Researcher: A phenylalanine near the start of the target sits in a strand, ringed by the antibody's heavy-chain loops. The target is the UPAR/Ly6 domain of zebrafish Bouncer, and the binder is an Fv.

Target sequence: CLFCPVTSLNSSCAPVVTECPVQELCYTADGRFGRSSVLFRKGCMLRADCSRSRHQMIRGNNISFSFSCCGGHYCN

Starting binder: VH: QVQLVQSGAEVKKPGSSVKVSCKASGYNFIFYYLSWVRQAPGQGLEWIGGIFGYNGVTNYNAKFQGRVTITVDKSTTTAYMELSSLRSEDTAVYFCARTNLRGPYSAIDVWGQGTTVTVSS VL: DIQMTQSPSSLSASVGDRVTITCKASQSIYSNLAWYQQKPGKAPKFLIYAADSRASGVPDRFSGSGSGTDFTLTISSLQPEDFATYFCQQYFSYPLTFGQGTKLEIK

Predicted structure:
Amino acid sequence: CLFCPVTSLNSSCAPVVTECPVQELCYTADGRFGRSSVLFRKGCMLRADCSRSRHQMIRGNNISFSFSCCGGHYCN
Amino acid sequence: QVQLVQSGAEVKKPGSSVKVSCKASGYNFIFYYLSWVRQAPGQGLEWIGGIFGYNGVTNYNAKFQGRVTITVDKSTTTAYMELSSLRSEDTAVYFCARTNLRGPYSAIDVWGQGTTVTVSS
Amino acid sequence: DIQMTQSPSSLSASVGDRVTITCKASQSIYSNLAWYQQKPGKAPKFLIYAADSRASGVPDRFSGSGSGTDFTLTISSLQPEDFATYFCQQYFSYPLTFGQGTKLEIK
Repeated sequence: CLFCPVTSLNSSCAPVVTECPVQELCYTADGRFGRSSVLFRKGCMLRADCSRSRHQMIRGNNISFSFSCCGGHYCN
Repeated sequence: QVQLVQSGAEVKKPGSSVKVSCKASGYNFIFYYLSWVRQAPGQGLEWIGGIFGYNGVTNYNAKFQGRVTITVDKSTTTAYMELSSLRSEDTAVYFCARTNLRGPYSAIDVWGQGTTVTVSS
Repeated sequence: DIQMTQSPSSLSASVGDRVTITCKASQSIYSNLAWYQQKPGKAPKFLIYAADSRASGVPDRFSGSGSGTDFTLTISSLQPEDFATYFCQQYFSYPLTFGQGTKLEIK
């Protein structure tokens, strides 16, 4: 999978290759403030977690994350 | 095996400083956030701050801002927490703790064994 | 800061009992809540994340529920090894904060 720790919209992510644990899938997370995408993240997560939305307070903004999971090496 | 192994107990005088180490092993250190949490005798848990292994970005609880410095040595996969101007109220067990996902916005999944710091005159 | 308030502060129960511990957040944290078990002289042990998801290796008798501000940890059939203090923790926003703990004593 690709790992991308970027926390800002409009920042280029320089992804780093990582191997996920056997039970985990690659993901891309779209972080939204209101209707606007402001953050993207990439990494590994359990299949069961892929369908769950998350909310996080990031620098005073309530960000809503949705996750897209896939099973390929660089699919995210 | 994921492990966080901390340095040994410390006895300090008021006004001095302490630096606690946390050696991480069994996982890729740069992909995880590492926090420091303390527990005074008979008390609950208090988050001090943390550091992201990838880029060394730190976050501090405002209560400790100005007295605490958290650093990481990537080559040894070791994190450090230094607390200065020690008071008797700083007597506690200090834990390092790894989050399950990147950043501090995740649950803690692995804890170090704790380091007892006693501040007395 | 988000305050986390647990109740009860302590309780006594017998082996086989069903035990419920509650945790309230001072504002919505959605499902950003974890539960930990801590035995005397030991580091906390990870039990539950995302309010309701068991960590790897945690027995089925432990379950979590809730969202928003009100959360519960349930132990469905108490075992002797469950004697411990239990903490909730929010990870929605800085600073990360913990409940004050619930001490569970087994008769």

Modeller: All structures and outcomes here are computed predictions, with no experimental check. Numbering is sequential along each chain. Binder residues are marked heavy or light, and unmarked ones belong to the target. Initially, heavy-chain aromatics cover the patch around target F3, P5 and V16, while the light chain meets the stretch from D49 to N62. Each mutant is compared with the template, the best design so far.

Researcher: What does heavy Y54→L + light F92→L do?

Modeller: It underperforms in silico. Heavy L54 keeps target P5 but loses V16. Light L92 keeps Q56 and the backbone hydrogen bond with M57, but loses H55 and N62. Leucine probably covers these surfaces less fully than a ring, though the mutations' effects cannot be separated.

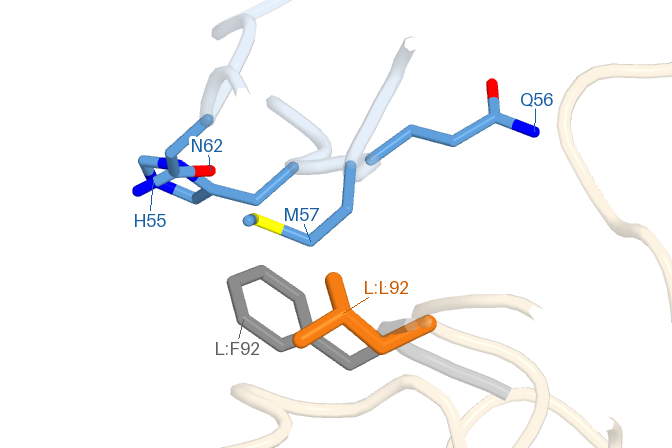
Light F92→L beside target H55, Q56, M57 and N62, with the old side chain gray, the new one orange and the target's residues blue. The close-ups each come from a single predicted structure, whose polar contacts are dashed; the text goes by what most predictions agree on, which may be fewer bonds.

Researcher: And heavy F31→G + light D52→N?

Modeller: That pair is expected to hurt. Heavy F31 lies against target F3, V16 and T18, whereas glycine only grazes F3. Light N52 reduces a salt bridge with target R52 to a neutral hydrogen bond. Either loss could contribute.

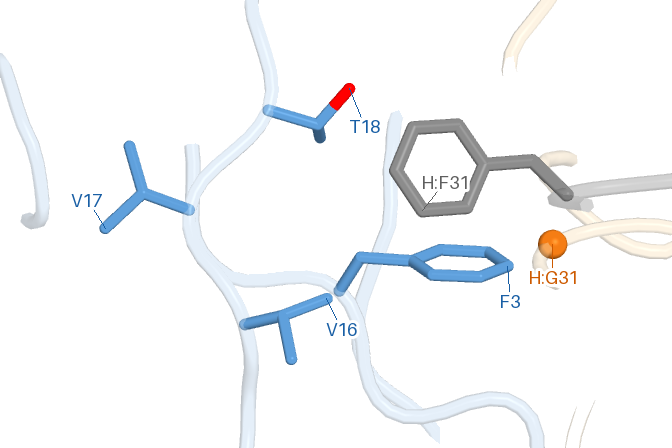
Heavy F31→G beside target F3, V16, V17 and T18.

Researcher: How does heavy R102→Y + light Y30→L fare?

Modeller: It is predicted to impair binding severely. In the template, heavy R102 touches target F3, and light Y30 rests against H55 and hydrogen-bonds to N62. The mutant cannot be placed reliably, so its contacts offer no explanation.

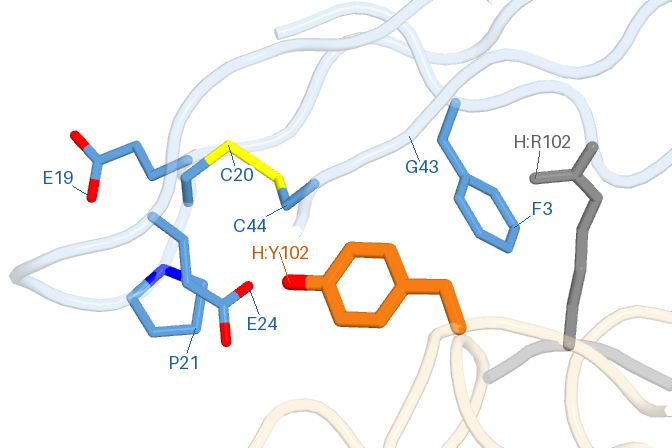
Heavy R102→Y with target residues including F3, E19 and C44.

Researcher: What about heavy G53→P + heavy R102→D?

Modeller: Predicted binding is about unchanged. Heavy 53 has no consistent target contact as either residue. Heavy D102 leaves F3 for a salt bridge with R54, close to the like-charged D49. The binder shifts, gaining contact with T7 and R41 while heavy F31 loses T18 and heavy Y54 loses V16. These exchanges may cancel, and the template stays.

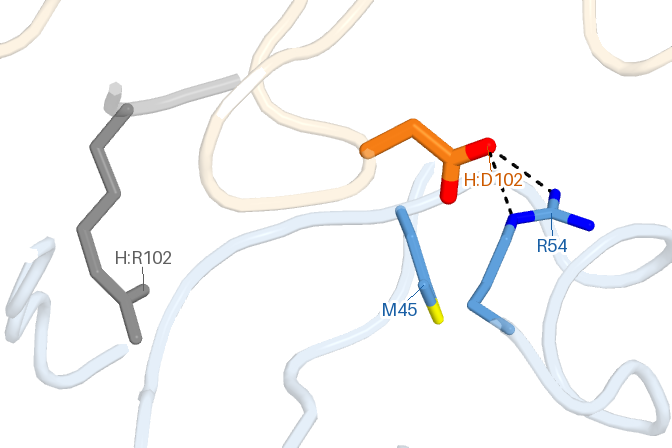
Heavy R102→D near target M45 and R54, with the old binder laid onto the new pose.

Researcher: What happens with light N32→D alone?

Modeller: This mutant underperforms in silico. Light N32 hydrogen-bonds to target Q56 and the H55 backbone, and aspartate trades those bonds for a salt bridge with R54. An amide can donate hydrogen bonds and a carboxylate cannot, so this position probably favors a donor.

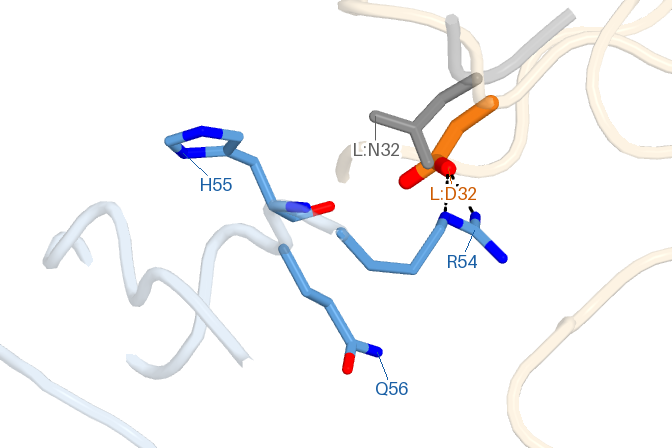
Light N32→D beside target R54, H55 and Q56.

Researcher: And heavy Y105→F + light Y30→S?

Modeller: It is expected to hurt slightly. Heavy Y105 lies along target Q56, M57 and I58, bonding to the M57 backbone. Phenylalanine, lacking the hydroxyl, settles instead among M45, D49, R52, R54 and F67. Light S30 hydrogen-bonds to H55 but loses N62. The ring's new seat may offset part of what is lost.

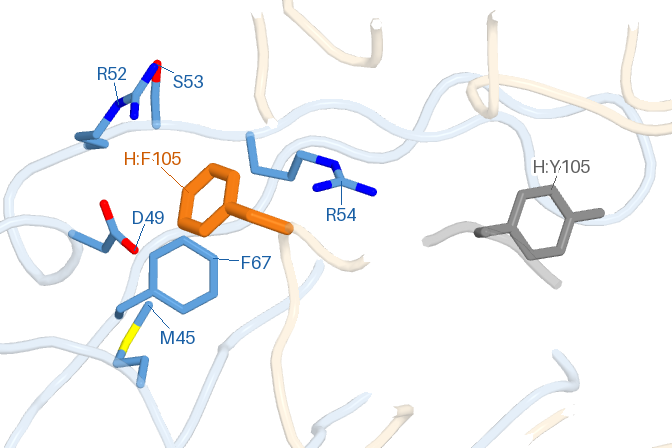
Heavy Y105→F among target M45, D49, R52, R54 and F67, with the old binder laid onto the new pose.

Researcher: What comes of light D52→E + light F92→N?

Modeller: It underperforms badly in silico, with no dependable pose. Light E52 keeps the charge that pairs with target R52, but lengthens the side chain. Light N92 removes the ring spanning H55, Q56, M57 and N62, a plausible but unproven cause.

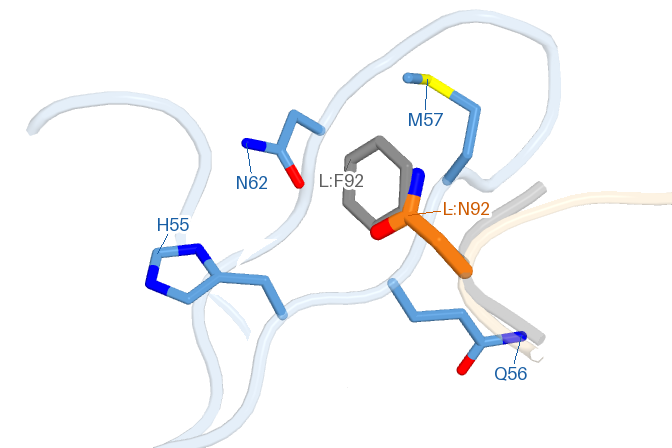
Light F92→N with target H55, Q56, M57 and N62.

Researcher: And light D52→Q + light F92→T?

Modeller: Binding is predicted to be greatly impaired, and the placement is again uncertain. This mutant gives up both the charge facing target R52 and the ring beside M57. A small polar side chain seems a poor substitute for that ring, but the blame cannot be divided.

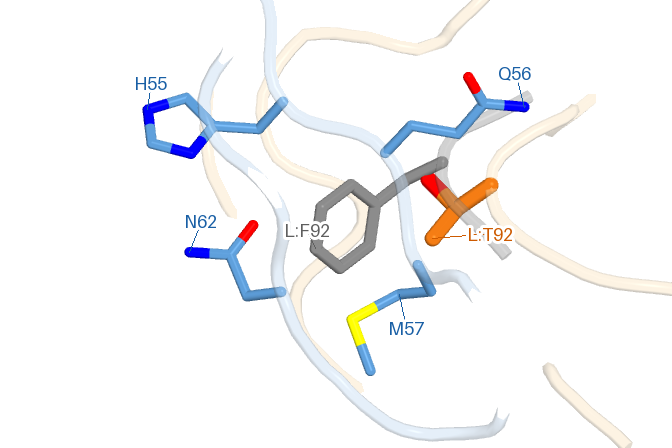
Light F92→T with target H55, Q56, M57 and N62.

Researcher: What about heavy Y54→F + heavy L101→E?

Modeller: The pair is expected to help slightly, and it becomes the template. Heavy F54 keeps target P5 and V16 and adds F3, a nonpolar patch that plausibly suits a ring without a hydroxyl. Heavy L101 has no stable contact, whereas glutamate forms a salt bridge with R54, albeit near the negative D49. Either mutation could supply the gain.

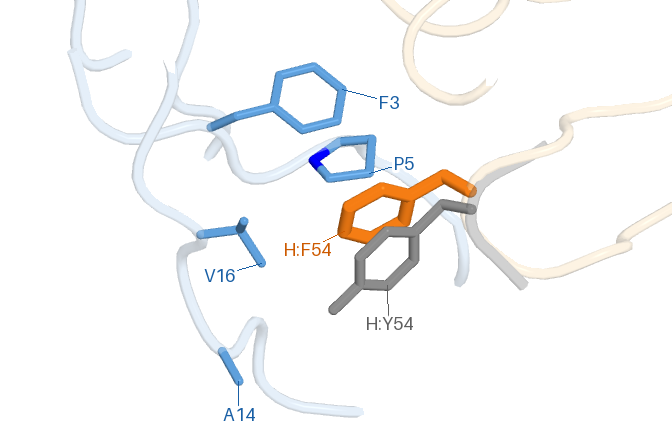
Heavy Y54→F beside target F3, P5, A14 and V16.

Researcher: How does heavy R102→Q + heavy Y105→I compare?

Modeller: It runs about level in silico and is not kept. Heavy Q102 preserves arginine's contact with target F3 and its hydrogen bond to T18, but drops the bond to the E19 backbone. Heavy I105 holds Q56 and loses I58. In this template, neither the positive charge nor the ring appears essential.

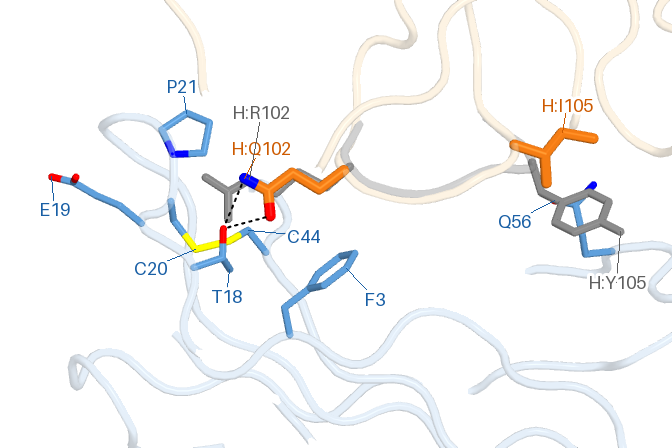
Heavy R102→Q + heavy Y105→I with target residues including F3, T18, E19 and Q56.

Researcher: And light Y30→L + light A50→E?

Modeller: That is expected to hurt greatly. Leucine removes the ring and hydroxyl that meet target H55 and N62, while glutamate adds bulk and charge where light A50 just brushes R52. No trustworthy pose emerges. Both mutants carrying light L30 fare very poorly, which casts suspicion on it without isolating it.

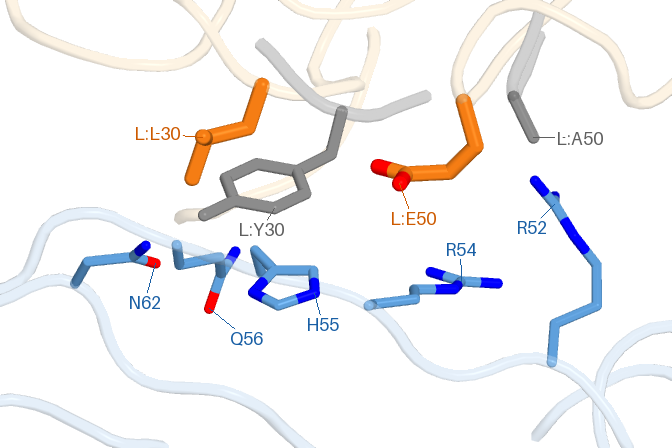
Light Y30→L + light A50→E with target R52, R54, H55, Q56 and N62.

Researcher: What does heavy E101→G do?

Modeller: It outperforms the template in silico and replaces it. The salt bridge with target R54 goes, but so does the like charge near D49, and the glycine backbone hydrogen-bonds to R41. Heavy R102 gains a backbone bond to Y27, while heavy Y105 leaves Q56 and I58. The benefit may come from the whole CDR-H3 loop settling differently.

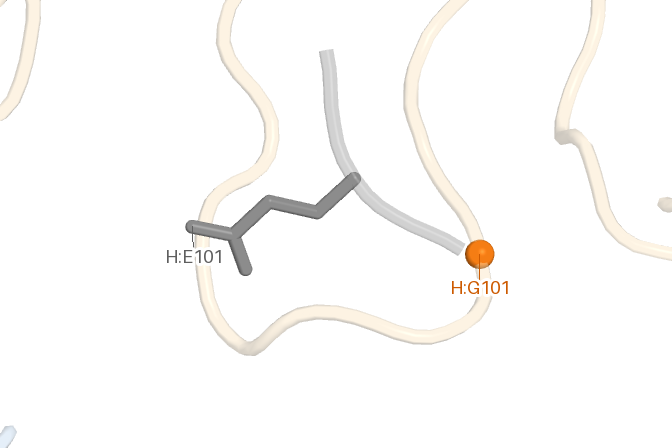
Heavy E101→G, with the old binder laid onto the new pose and no target residue close enough to draw.

Researcher: What about light Y49→I + light S93→F?

Modeller: This mutant is predicted to impair binding sharply. Light Y49, a framework residue, skims target L46 and D49, and isoleucine makes no lasting contact. Light 93 touches M57 either way. Such small local changes hardly explain the drop, though farther off heavy F31 loses V16, heavy F52 loses F3 and heavy G101 loses R41.

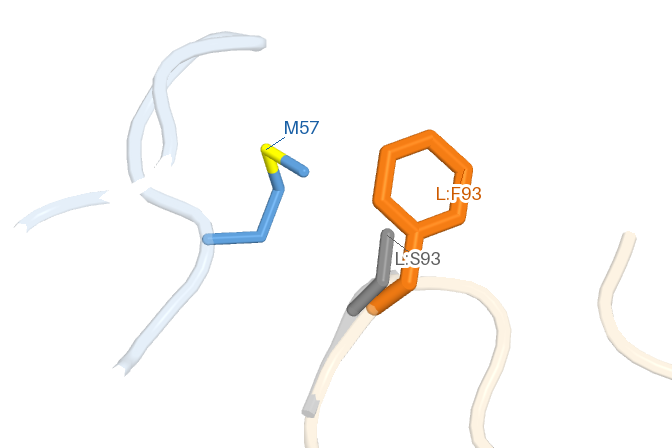
Light S93→F beside target M57.

Researcher: And heavy Y105→E + light A50→D?

Modeller: In silico, it underperforms. Heavy Y105 now lies against target D49 and R54 and hydrogen-bonds to both, while light A50 only grazes R52. Each new carboxylate forms a salt bridge with R54 but also sits close to D49. Repulsion and the missing ring may outweigh the attraction, and heavy R102 loses T18 as well.

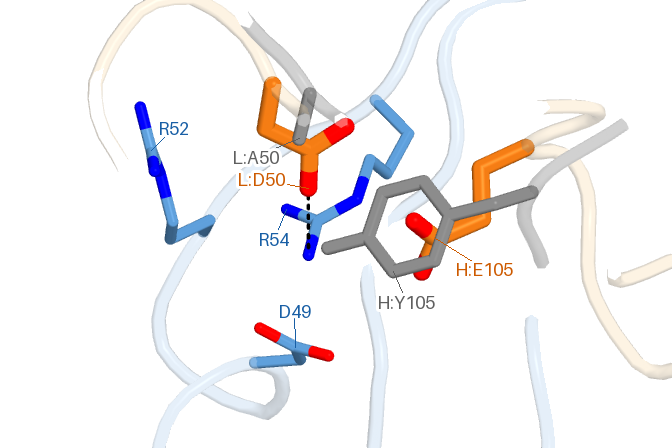
Heavy Y105→E + light A50→D beside target D49, R52 and R54.

Researcher: How does light Y30→F fare?

Modeller: It is expected to make little difference, so tyrosine stays. Phenylalanine loses the hydrogen bond to target N62 but rests against both H55 and N62. The ring therefore seems to matter more than its hydroxyl.

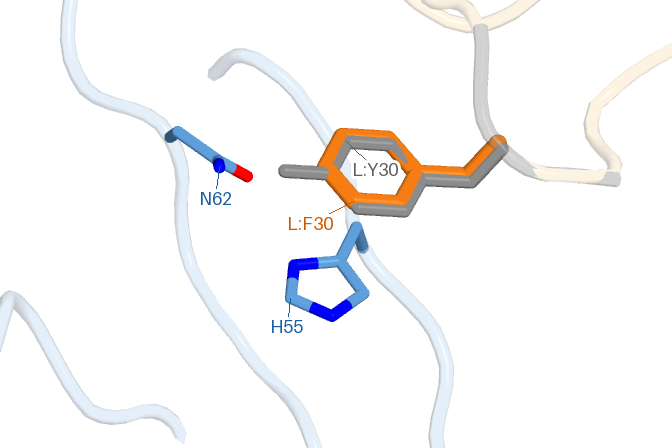
Light Y30→F beside target H55 and N62.

Researcher: What happens with heavy F54→Y + heavy R102→D?

Modeller: It roughly matches the template in silico and is not adopted. Heavy Y54 loses target V16. Heavy D102 abandons arginine's network with F3, T18, E19, Y27 and C44, instead meeting P5 and V6 and forming a salt bridge with R41. The binder shifts and heavy Y105 picks up Q56, so a different arrangement apparently compensates.

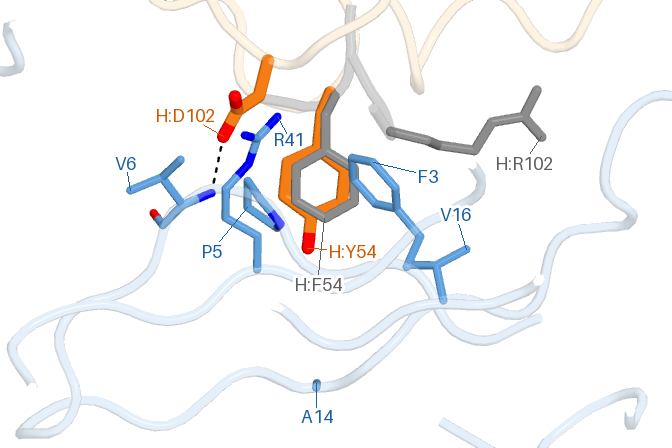
Heavy F54→Y + heavy R102→D near target F3, P5, V6, V16 and R41, with the old binder laid onto the new pose.

Researcher: And heavy G101→E + heavy G103→S?

Modeller: The pair is predicted to improve binding and becomes the template. Heavy E101 keeps the backbone bond to target R41, without its earlier approach to D49. Heavy S103 loses glycine's bond to R41 and only brushes Y27, R41 and C44, while heavy P104 gains Y27 and heavy Y105 gains R52. This design differs from the earlier heavy E101 template only by the serine, which suggests that it helps by shaping the loop.

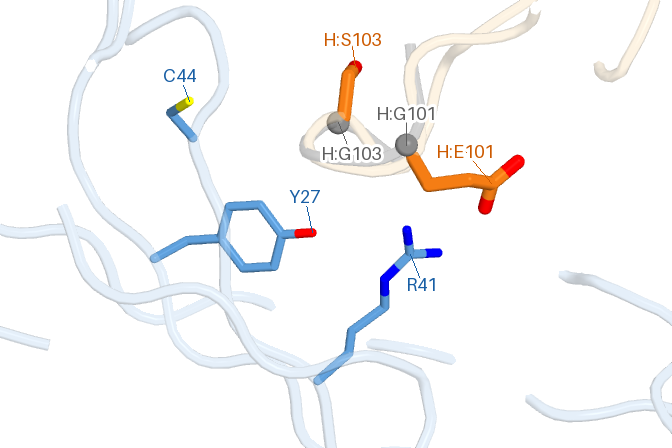
Heavy G101→E + heavy G103→S beside target Y27, R41 and C44.

Researcher: What about heavy P104→D + light Y30→N?

Modeller: It underperforms by a wide margin in silico. Heavy P104 nestles against target Y27, M45 and F67, a largely nonpolar surface that probably disfavors a charge, and aspartate ends up loosely beside P5 and V6. Light N30 keeps H55 but loses the N62 bond. Heavy R102 also comes off F3 and T18, suggesting a wider disturbance of the loop.

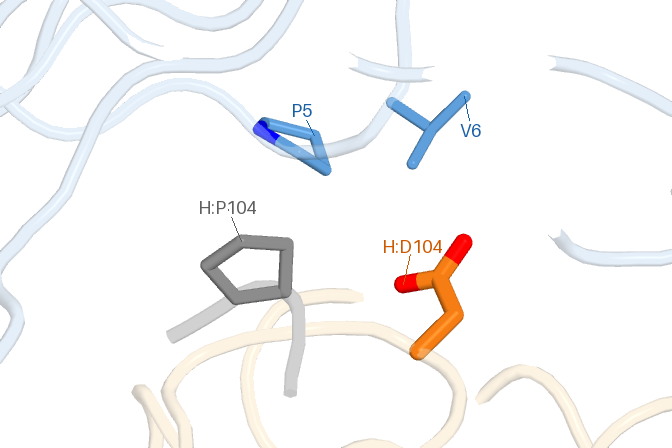
Heavy P104→D near target P5 and V6, with the old binder laid onto the new pose.

Researcher: And heavy F54→Y + heavy R102→E?

Modeller: That is expected to hurt a great deal. Heavy Y54 loses target V16. Heavy E102 still touches F3 and C44 but loses arginine's hydrogen bonds, and heavy E101 moves from R41 back beside D49 and R54. Unlike aspartate in the earlier mutants, heavy E102 finds no salt bridge, which may explain the difference.

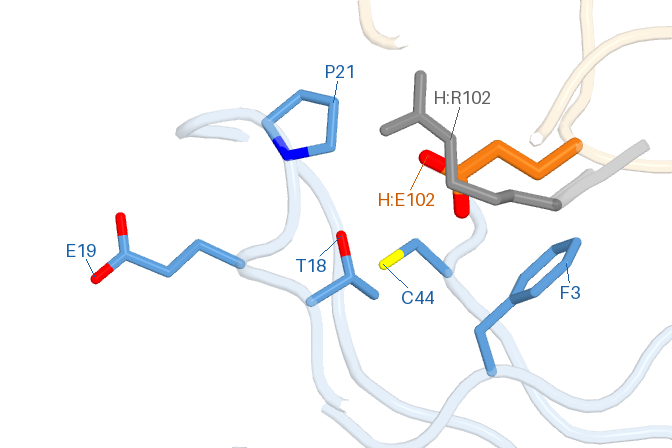
Heavy R102→E beside target F3, T18, E19, P21 and C44.

Researcher: Which design comes out best overall?

Modeller: The one carrying heavy Y54→F + heavy L101→E + heavy G103→S, with the light chain unchanged. It far outperforms the start in silico, though confidence in its predicted interface is only moderate.

Its sequence: VH: QVQLVQSGAEVKKPGSSVKVSCKASGYNFIFYYLSWVRQAPGQGLEWIGGIFGFNGVTNYNAKFQGRVTITVDKSTTTAYMELSSLRSEDTAVYFCARTNERSPYSAIDVWGQGTTVTVSS VL: DIQMTQSPSSLSASVGDRVTITCKASQSIYSNLAWYQQKPGKAPKFLIYAADSRASGVPDRFSGSGSGTDFTLTISSLQPEDFATYFCQQYFSYPLTFGQGTKLEIK

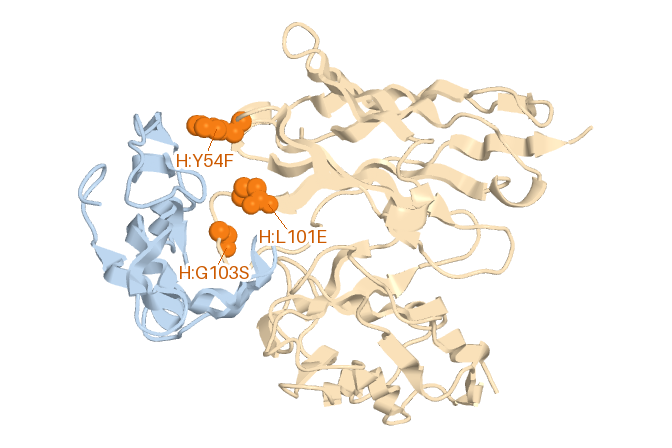
The whole final complex, with the target pale blue, the binder pale orange and the side chains that differ from the start as orange spheres.

Researcher: What does this target want from a binder?

Modeller: The predictions favor aromatic cover on both sides of the site. Phenylalanines at heavy 31, 52 and 54 enclose the patch of target F3, P5 and V16. Light F92 and either tyrosine or phenylalanine at light 30 cover the region of H55, M57 and N62, with the amide of light N32 bonding to the H55 backbone.

Between them, the predictions favor a CDR-H3 that bonds through its backbone to target R41, Y27, C44 and R54. Heavy 101 does well as glycine, or as glutamate alongside heavy S103. Heavy R102 reaches T18 and E19, although glutamine and aspartate are tolerated in some combinations. Heavy P104 and heavy Y105 supply rings against M45 and F67.

They disfavor, mostly on the evidence of paired mutations, replacing the flanking aromatics with small or aliphatic residues, and placing aspartate at light 32 or heavy 104, or glutamate at heavy 102. Acids facing target R54 bring no dependable predicted gain, probably in part because D49 lies close by.